# Designing a nanobody against a RelE/ParE family toxin

The surface this nanobody covers is mostly helical, with a little strand at its edge, and it mixes hydrophobic side chains with acidic and basic ones. It belongs to a type II toxin-antitoxin system RelE/ParE family toxin from Bacteroidota.

Target sequence: MYSLNIRLLAKEDIQEIVDYYDEKVPTVTDKFLTALFSDIELLKKNPLLFEKKYRDTRVRFMKHFPFGVHYRLVNNKVEILAVLHTSRNPKIWEER

Starting nanobody: EVQLVESGGGLVQAGGSLRLSCVASGIILSRNVIAWYRQPPGNERDWVATIYRRPIIYADSVKGRFTVSRDNAKNTLYLQMNSLEPEDTATYYCWDLKSDIWGQGTLVTVSS

Co-folded model of the target and the binder:
């Protein structure tokens, strides 16, 4: 089992999503966070499950939310790099 | 100014229980994504649990043994730790996502 690190830009991504749902539909915020951290826990158990999309970065697409969890395996850690809307241009990922 | 203050750490024998507190000022805990982390001696901080409004999810290593709760009147977050093991020895921190502020930590030592 791997330890977890959520990088600063990913924390900002998560906060932006939380702020969005809290403004629009607050009950969805709880469901989003539950789904997000449930997905992260699964990644800690099986981080190689999803293929690399660019360099060593892999993406887990959330089942019930339109976001991808971008992560990397570094020194026995699952590092969460970004949480981005799936409709964003993939080239934006390279600028991060 | 956001401030988080952990307390409740101490020495406990394996199999024992301990309850940690995280008292917040400058934020309302029920309106923020808060997490517990721990840092074992000589190691990096490791995620323990995350709560927003109510407990959301726990790390597998503590699932079923640790419980997060909140007292809104006291603006205080709790971590109830049961069935403690020596591997749970660490400094425990609470963390606020929005401000990226950490508390000073509280040391938990579990002896065999």
């Amino acid at each position: 089992m791997y330890s977890l690190n959520i990088r600063l830009l990913a924390k900002e991504d998560i906060q932006e999503i939380v702020d969005y749902y809290d403004e629009k539909v607050p009950t969805v915020t709880d469901k989003f966070l539950t789904a997000l951290f449930s997905d992260i826990e699964l990644l800690k158990k099986n981080p190689l499950l999803f293929e690399k999309k660019y360099r060593d970065t892999r993406v887990r697409f959330m089942k019930h939310f339109p976001f991808g969890v971008h992560y990397r395996l570094v020194n026995n850690k699952v590092e969460i790099l970004a949480v981005l809307h799936t409709s964003r241009n993939p080239k934006i990922w390279e600028e991060r | 100014e956001v401030q988080l203050v952990e307390s409740g750490g101490g020495l406990v024998q394996a199999g024992g229980s301990l309850r940690l507190s995280c008292v917040a000022s400058g934020i309302i805990l029920s309106r923020n994504v808060i997490a517990w982390y721990r840092q074992p001696p000589g190691n990096e901080r490791d995620w323990v649990a995350t709560i927003y409004r109510r407990p959301i999810i726990y790390a597998d290593s503590v699932k079923g043994r640790f419980t997060v709760s909140r007292d809104n009147a006291k603006n205080t977050l709790y971590l109830q730790m049961n069935s403690l093991e020596p591997e749970d020895t660490a400094t425990y921190y609470c963390w606020d996502l929005k401000s990226d502020i950490w508390g000073q930590g509280t040391l938990v030592t579990v002896s065999s």

Residues are numbered sequentially along each chain, not by an antibody scheme. All structures here are computed, and every verdict on binding is a prediction from the modelled interface, not a measurement. Each variant is made from, and compared with, the working design, meaning the best one so far.

1. What does A59W, a large aromatic ring in place of a methyl group in CDR2, do? It is predicted to be tolerated, with no real gain, so the working design stays. The binder's Ala59 only grazes target Glu41 and Lys44, and tryptophan merely brushes Glu41. Elsewhere, binder Val33 loses its contact with target Val18. The added bulk seems to find little to rest against.

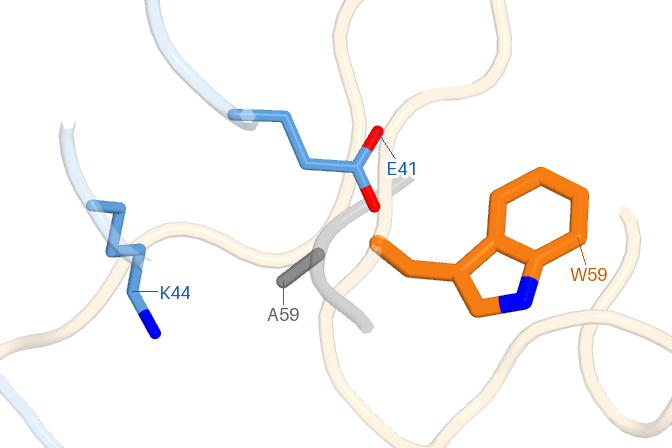
A59W beside target Glu41 and Lys44, with the old side chain in gray, the new one in orange and target residues in blue. Throughout, dashed lines are the polar contacts of just the one model drawn; some don't hold up in repeat predictions, and the text doesn't count them.

2. How does D100E, which lengthens an acidic side chain in CDR3, fare? The variant comes out far behind in the prediction. The binder's Asp100 forms a salt bridge with target Lys11, whereas with glutamate the nanobody cannot be placed reliably. Since the charge is unchanged, the exact position of the carboxylate probably matters.

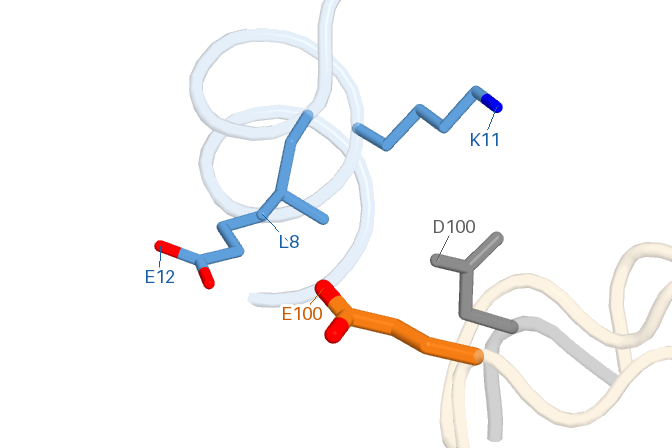
D100E with target Leu8, Lys11 and Glu12.

3. What follows from I56F, a swap of one hydrophobic residue for another in CDR2? Predicted affinity holds about level, and isoleucine is kept. The binder's Ile56 lies against target Leu33 and Thr34, while phenylalanine finds no lasting partner. The contacts do not explain why losing that packing costs so little.

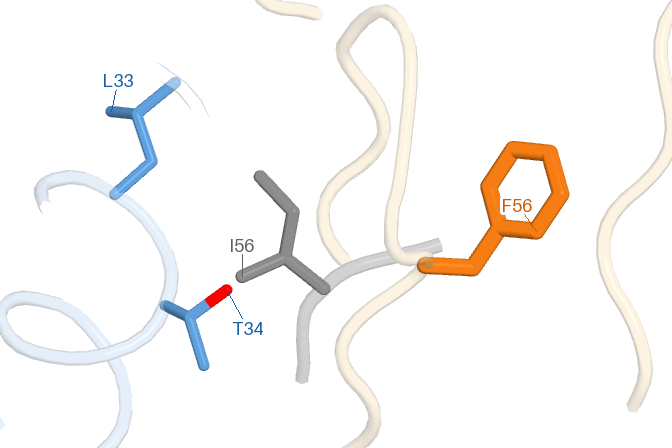
I56F with target Leu33 and Thr34.

4. What happens when K98D reverses a charge in CDR3? Predicted affinity decreases sharply. The binder's Lys98 rests against target Gln15 and hydrogen-bonds to it through its own backbone, while the aspartate variant has no dependable binding arrangement. Aspartate has the same backbone, so the likelier cause is the shorter side chain or the negative charge, which this variant cannot separate.

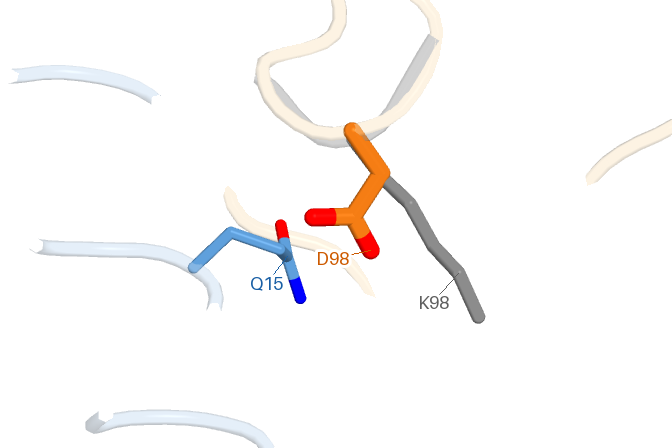
K98D near target Gln15, with the variant laid onto the earlier design's pose.

5. Where does Y52D, from an aromatic ring to a short acid in CDR2, leave the design? It is predicted to be severely damaging. The binder's Tyr52 hydrogen-bonds to target Asp22 and sits against that residue, Thr29 and Leu33. With aspartate, no convincing complex emerges. Presumably it both removes the packing surface and brings a repelling charge toward Asp22.

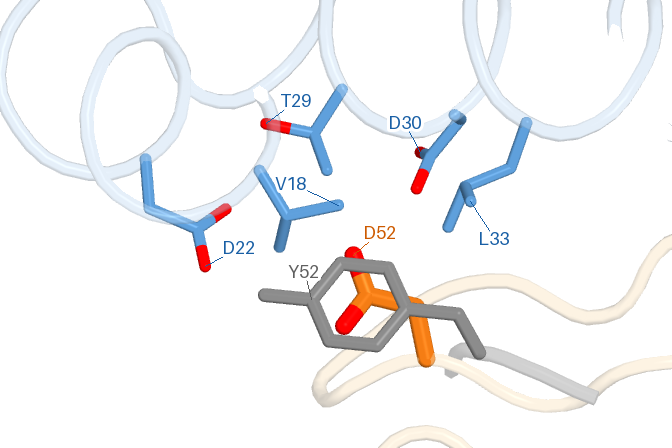
Y52D among target Val18, Asp22, Thr29, Asp30 and Leu33.

6. What is the effect of P55L, which replaces a proline in CDR2? Predicted affinity increases, and this variant becomes the working design. The binder's Pro55 has no consistent contact, but leucine reaches target Asp30 and Leu33, although binder Val33 gives up its packing against target Val18 and Leu33. The longer nonpolar side chain plausibly covers this helix better, and removing the proline ring may also let the loop adjust.

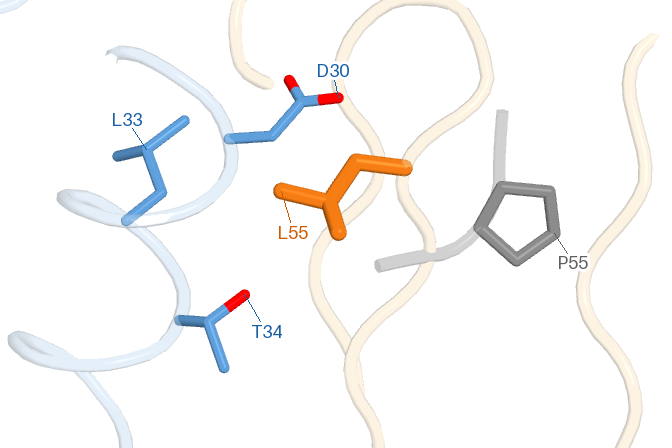
P55L with target Asp30, Leu33 and Thr34, the old binder laid onto the new pose.

7. How does D100E behave in this working design? Predicted affinity decreases steeply, as it does without the binder's Leu55. Binder Asp100 here both leans on target Lys11 and pairs with its charge, and the glutamate variant once more fails to settle into a trustworthy position. A chemically conservative mutation can still be a large geometric one.

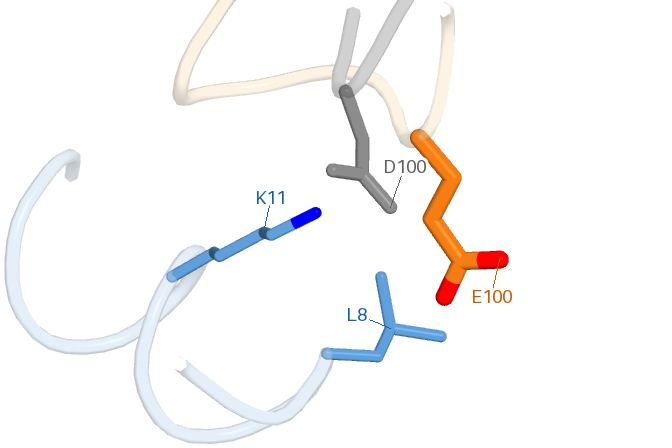
D100E with target Leu8 and Lys11.

8. What about Y52I, which puts a branched aliphatic residue into CDR2? It comes out far behind in the prediction. The binder's Tyr52 now touches target Val18, Asp22, Thr29 and Leu33 and keeps its hydrogen bond to Asp22, while isoleucine leaves the docking uncertain. Hydrophobicity alone appears insufficient. With aspartate also faring badly, the site probably favors the broad ring, its hydroxyl, or both.

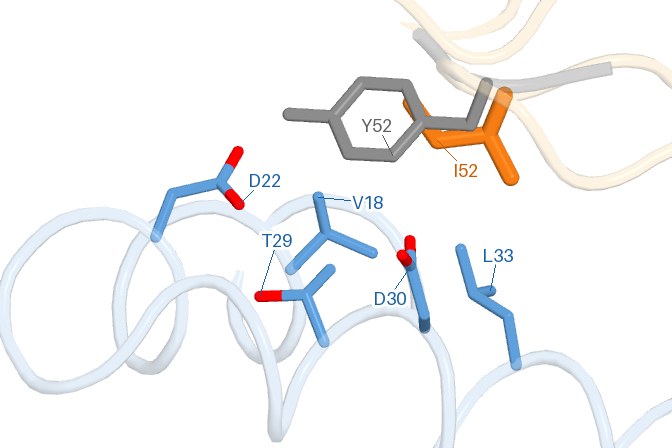
Y52I among target Val18, Asp22, Thr29, Asp30 and Leu33.

9. How does the design respond to L97N, a polar amide for a leucine in CDR3? The mutation is predicted to be highly damaging. The binder's Leu97 nestles against target Lys11 and Ile14, and the asparagine variant gives no reliable complex. The hydrocarbon stem of a lysine and an isoleucine make a greasy patch, where an amide would likely shed water without gaining hydrogen bonds in return.

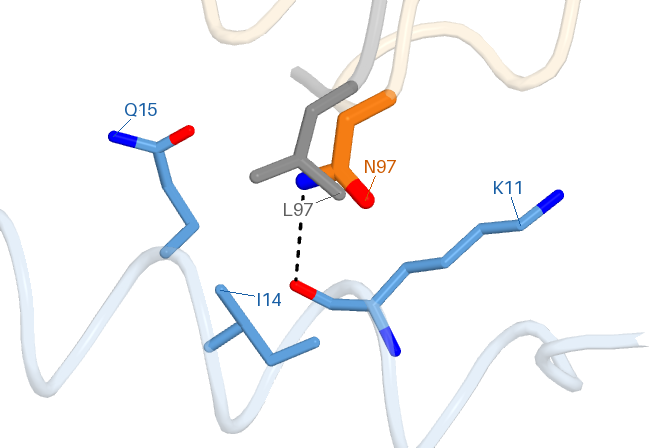
L97N with target Lys11, Ile14 and Gln15.

10. What comes of I57V, which shortens a CDR2 side chain by one carbon? Predicted affinity decreases greatly. In the working design, binder Ile57 lies against target Leu33 and Thr34, but with valine the nanobody's placement becomes doubtful. The full reach of isoleucine may be needed to meet this helix, though the contacts hardly account for so large an effect.

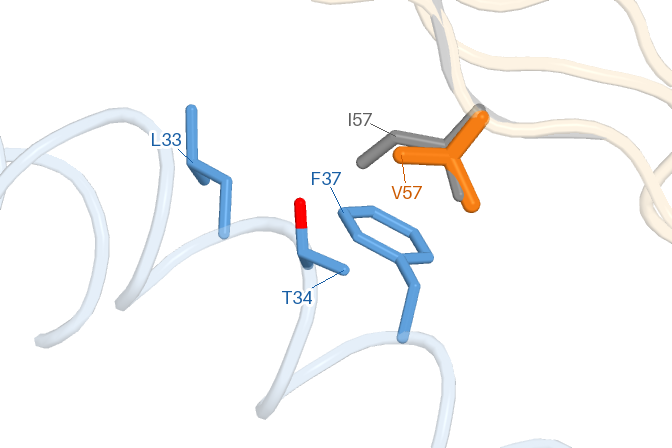
I57V near target Leu33, Thr34 and Phe37, with the variant laid onto the earlier design's pose.

11. And what comes of V33I, which lengthens a CDR1 side chain by one carbon? The variant comes out ahead in the prediction and is carried forward. The binder's Val33 only skims target Leu33, whereas isoleucine settles against target Val18, plausibly filling a hydrophobic gap. Elsewhere, binder Ile57 gains contact with target Phe37, and binder Asp60 gains a backbone hydrogen bond to target Glu41 while nearing its like charge. Packing is lost between binder Glu44 and target Ser3, and between binder Leu97 and target Ile14.

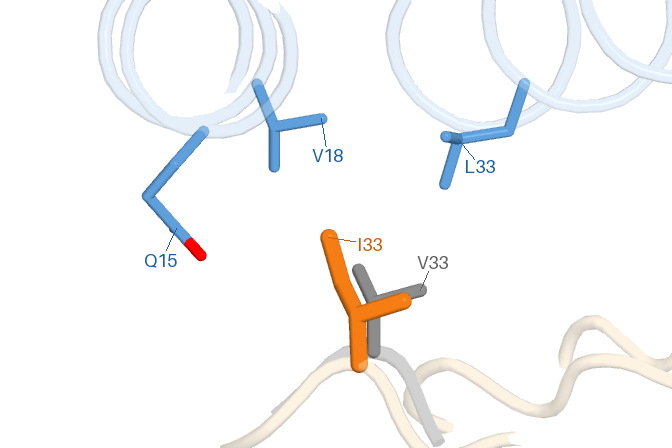
V33I with target Gln15, Val18 and Leu33.

12. How does D100W, a bulky aromatic residue for the CDR3 acid, turn out? It is predicted to be severely damaging. Tryptophan lies against target Leu8 and Lys11 but cannot make the salt bridge that binder Asp100 forms with Lys11. Other contacts appear: binder Glu44 pairs with target Lys77, binder Asp46 hydrogen-bonds to the backbone of target Leu4, and binder Asp60 meets target Glu41. These gains apparently cannot replace the lost charge pair.

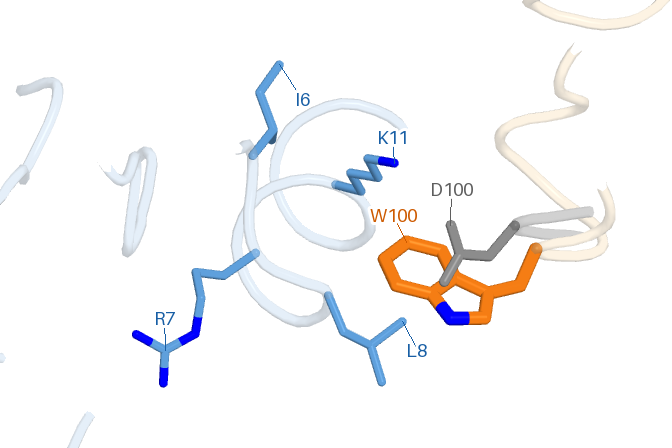
D100W with target Ile6, Arg7, Leu8 and Lys11.

13. What does A59R, a long positive side chain in CDR2, bring? Predicted affinity decreases. The binder's Ala59 lightly touches target Glu41, yet arginine finds no stable partner, and the nanobody shifts. Binder Glu44 meets target Ser3, and binder Arg45 gains a backbone hydrogen bond to target Lys44. However, binder Asp46 trades its salt bridge with Lys44 for closeness to the like-charged Glu41, binder Tyr52 loses its hydrogen bond to target Asp22, and binder Leu55 leaves target Leu33. Since tryptophan is tolerated here in the starting design, the shift is a likelier cause than size alone.

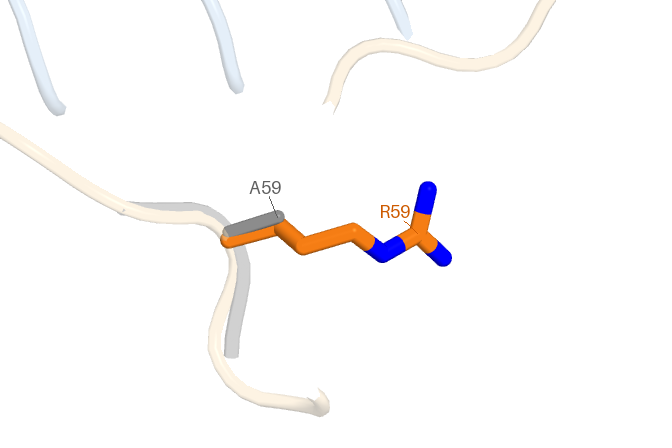
A59R, with the old binder laid onto the new pose and no target residue close enough to draw.

14. Where does D100S, a small neutral polar residue in CDR3, land? It comes out far behind in the prediction. Serine scarcely reaches target Lys11, giving up both the packing and the salt bridge of binder Asp100. Taken with glutamate and tryptophan, this suggests that the position needs a negative charge held at just the length of aspartate.

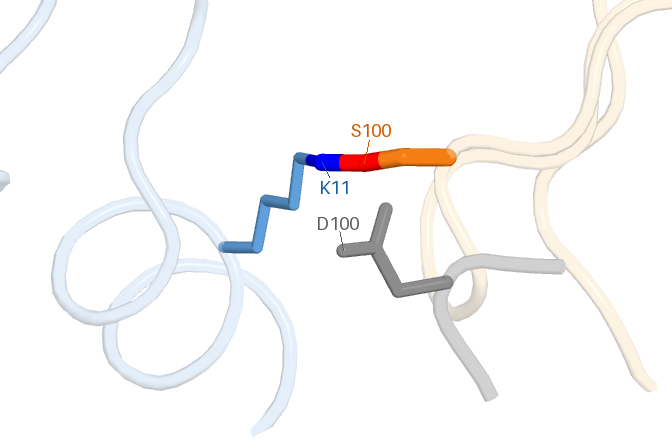
D100S with target Lys11.

15. What happens when W95L trades a CDR3 ring system for a smaller aliphatic side chain? The mutation is predicted to be advantageous and joins the working design. The binder's Trp95 presses on target Lys11, which leucine only grazes. Binder Leu97 regains target Ile14, binder Asp46 hydrogen-bonds to the backbone of target Leu4, and binder Asp60 rests against target Glu41. Binder Asp100 loses its packing with Lys11 but keeps the salt bridge. Removing bulk may allow the surrounding interface to sit better.

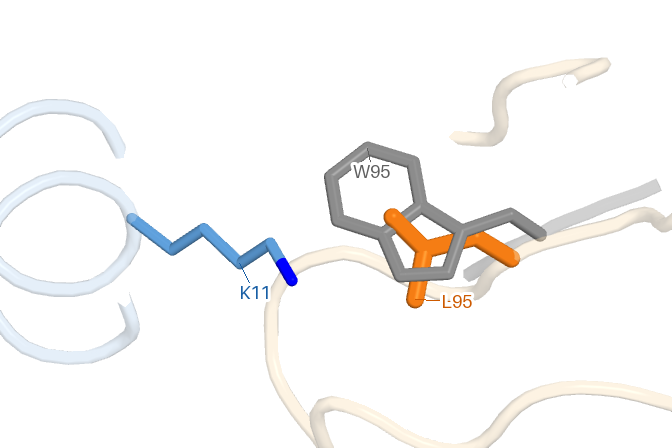
W95L with target Lys11.

16. What does S99N, an exchange of polar residues in CDR3, amount to? The variant comes out about even in the prediction and is not adopted. Neither serine nor asparagine holds a contact with the target. A residue can evidently sit between sensitive neighbors, here the binder's Lys98 and Asp100, and take little part itself.

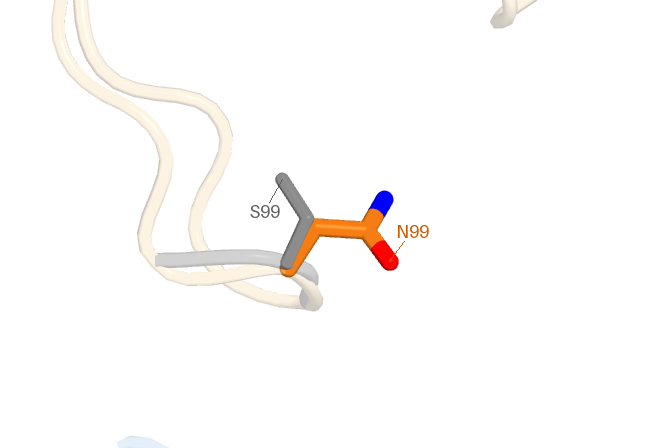
S99N, with no target residue close enough to draw.

17. How does L97G, which removes a CDR3 side chain, compare? It comes out behind in the prediction. The packing of binder Leu97 against target Lys11 and Ile14 dwindles to a faint touch on Lys11, and a new backbone hydrogen bond from binder Ser99 to that lysine does not compensate. As with asparagine, the likely cost is the loss of nonpolar cover over this patch.

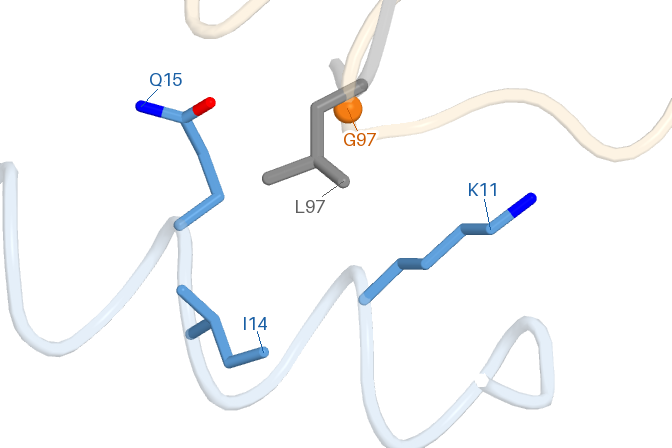
L97G with target Lys11, Ile14 and Gln15.

18. What happens when R54E reverses a charge in CDR2? Predicted affinity is essentially unchanged, so the working design keeps arginine. Neither the binder's Arg54 nor the glutamate engages the target steadily, which probably explains why the sign of the charge matters so little.

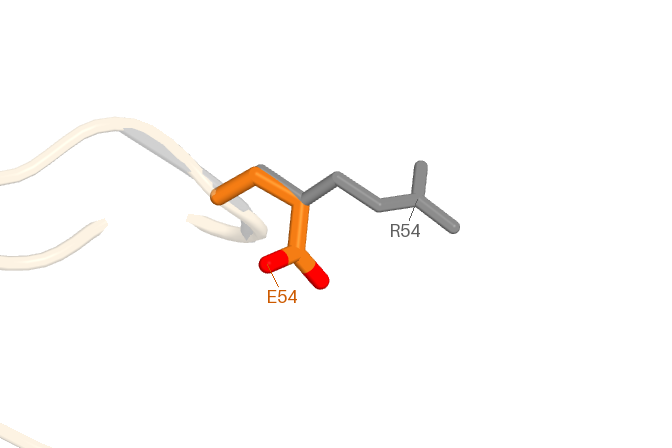
R54E, with no target residue near enough to be shown.

19. And what of R54K, which keeps the positive charge on a different side chain? It is predicted to be tolerated, without an advantage, and is not carried forward. Lysine, like arginine, makes no persistent contact with the target, consistent with a position that faces mostly solvent.

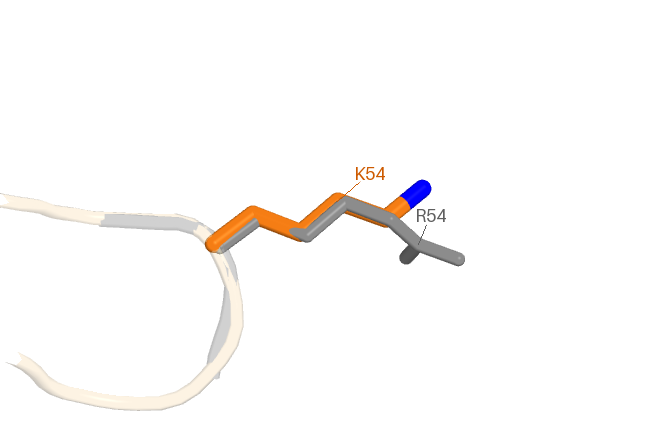
R54K, with no target residue within drawing range.

The best design overall is V33I/P55L/W95L. It comes out far ahead of the starting nanobody in the prediction, and its interface is modelled with confidence.

Final sequence: EVQLVESGGGLVQAGGSLRLSCVASGIILSRNIIAWYRQPPGNERDWVATIYRRLIIYADSVKGRFTVSRDNAKNTLYLQMNSLEPEDTATYYCLDLKSDIWGQGTLVTVSS

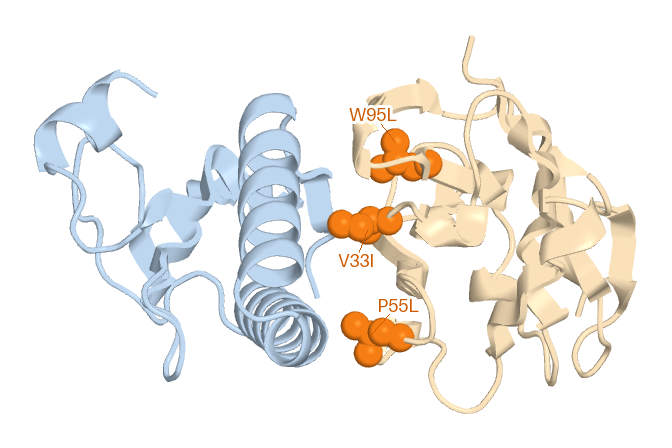
The whole final complex, with the target in pale blue, the binder in pale orange and the side chains that differ from the start as orange spheres.

So what does this target want from a binder? The predictions favor nonpolar cover for target Val18, Leu33 and Phe37, supplied by binder Ile33, Leu55 and Ile57 alongside Trp47 and Thr50. They favor tyrosine at binder position 52, packing into the same surface and hydrogen-bonding to target Asp22, which also pairs with binder Arg53. In CDR3 they favor leucine at 97 against target Lys11 and Ile14, lysine at 98 against target Gln15, aspartate at 100 for the salt bridge to Lys11, and leucine over tryptophan at 95. Binder Asp46 and Asp60 add modelled salt bridges to target Lys44 and Lys45, though no variant tests them.

The predictions argue against lengthening or neutralizing binder Asp100, giving up the ring of Tyr52, shortening Ile57, making position 97 polar or empty, and placing aspartate at 98 or arginine at 59. Binder positions 54, 56 and 99 accept the mutations tried, with no predicted gain.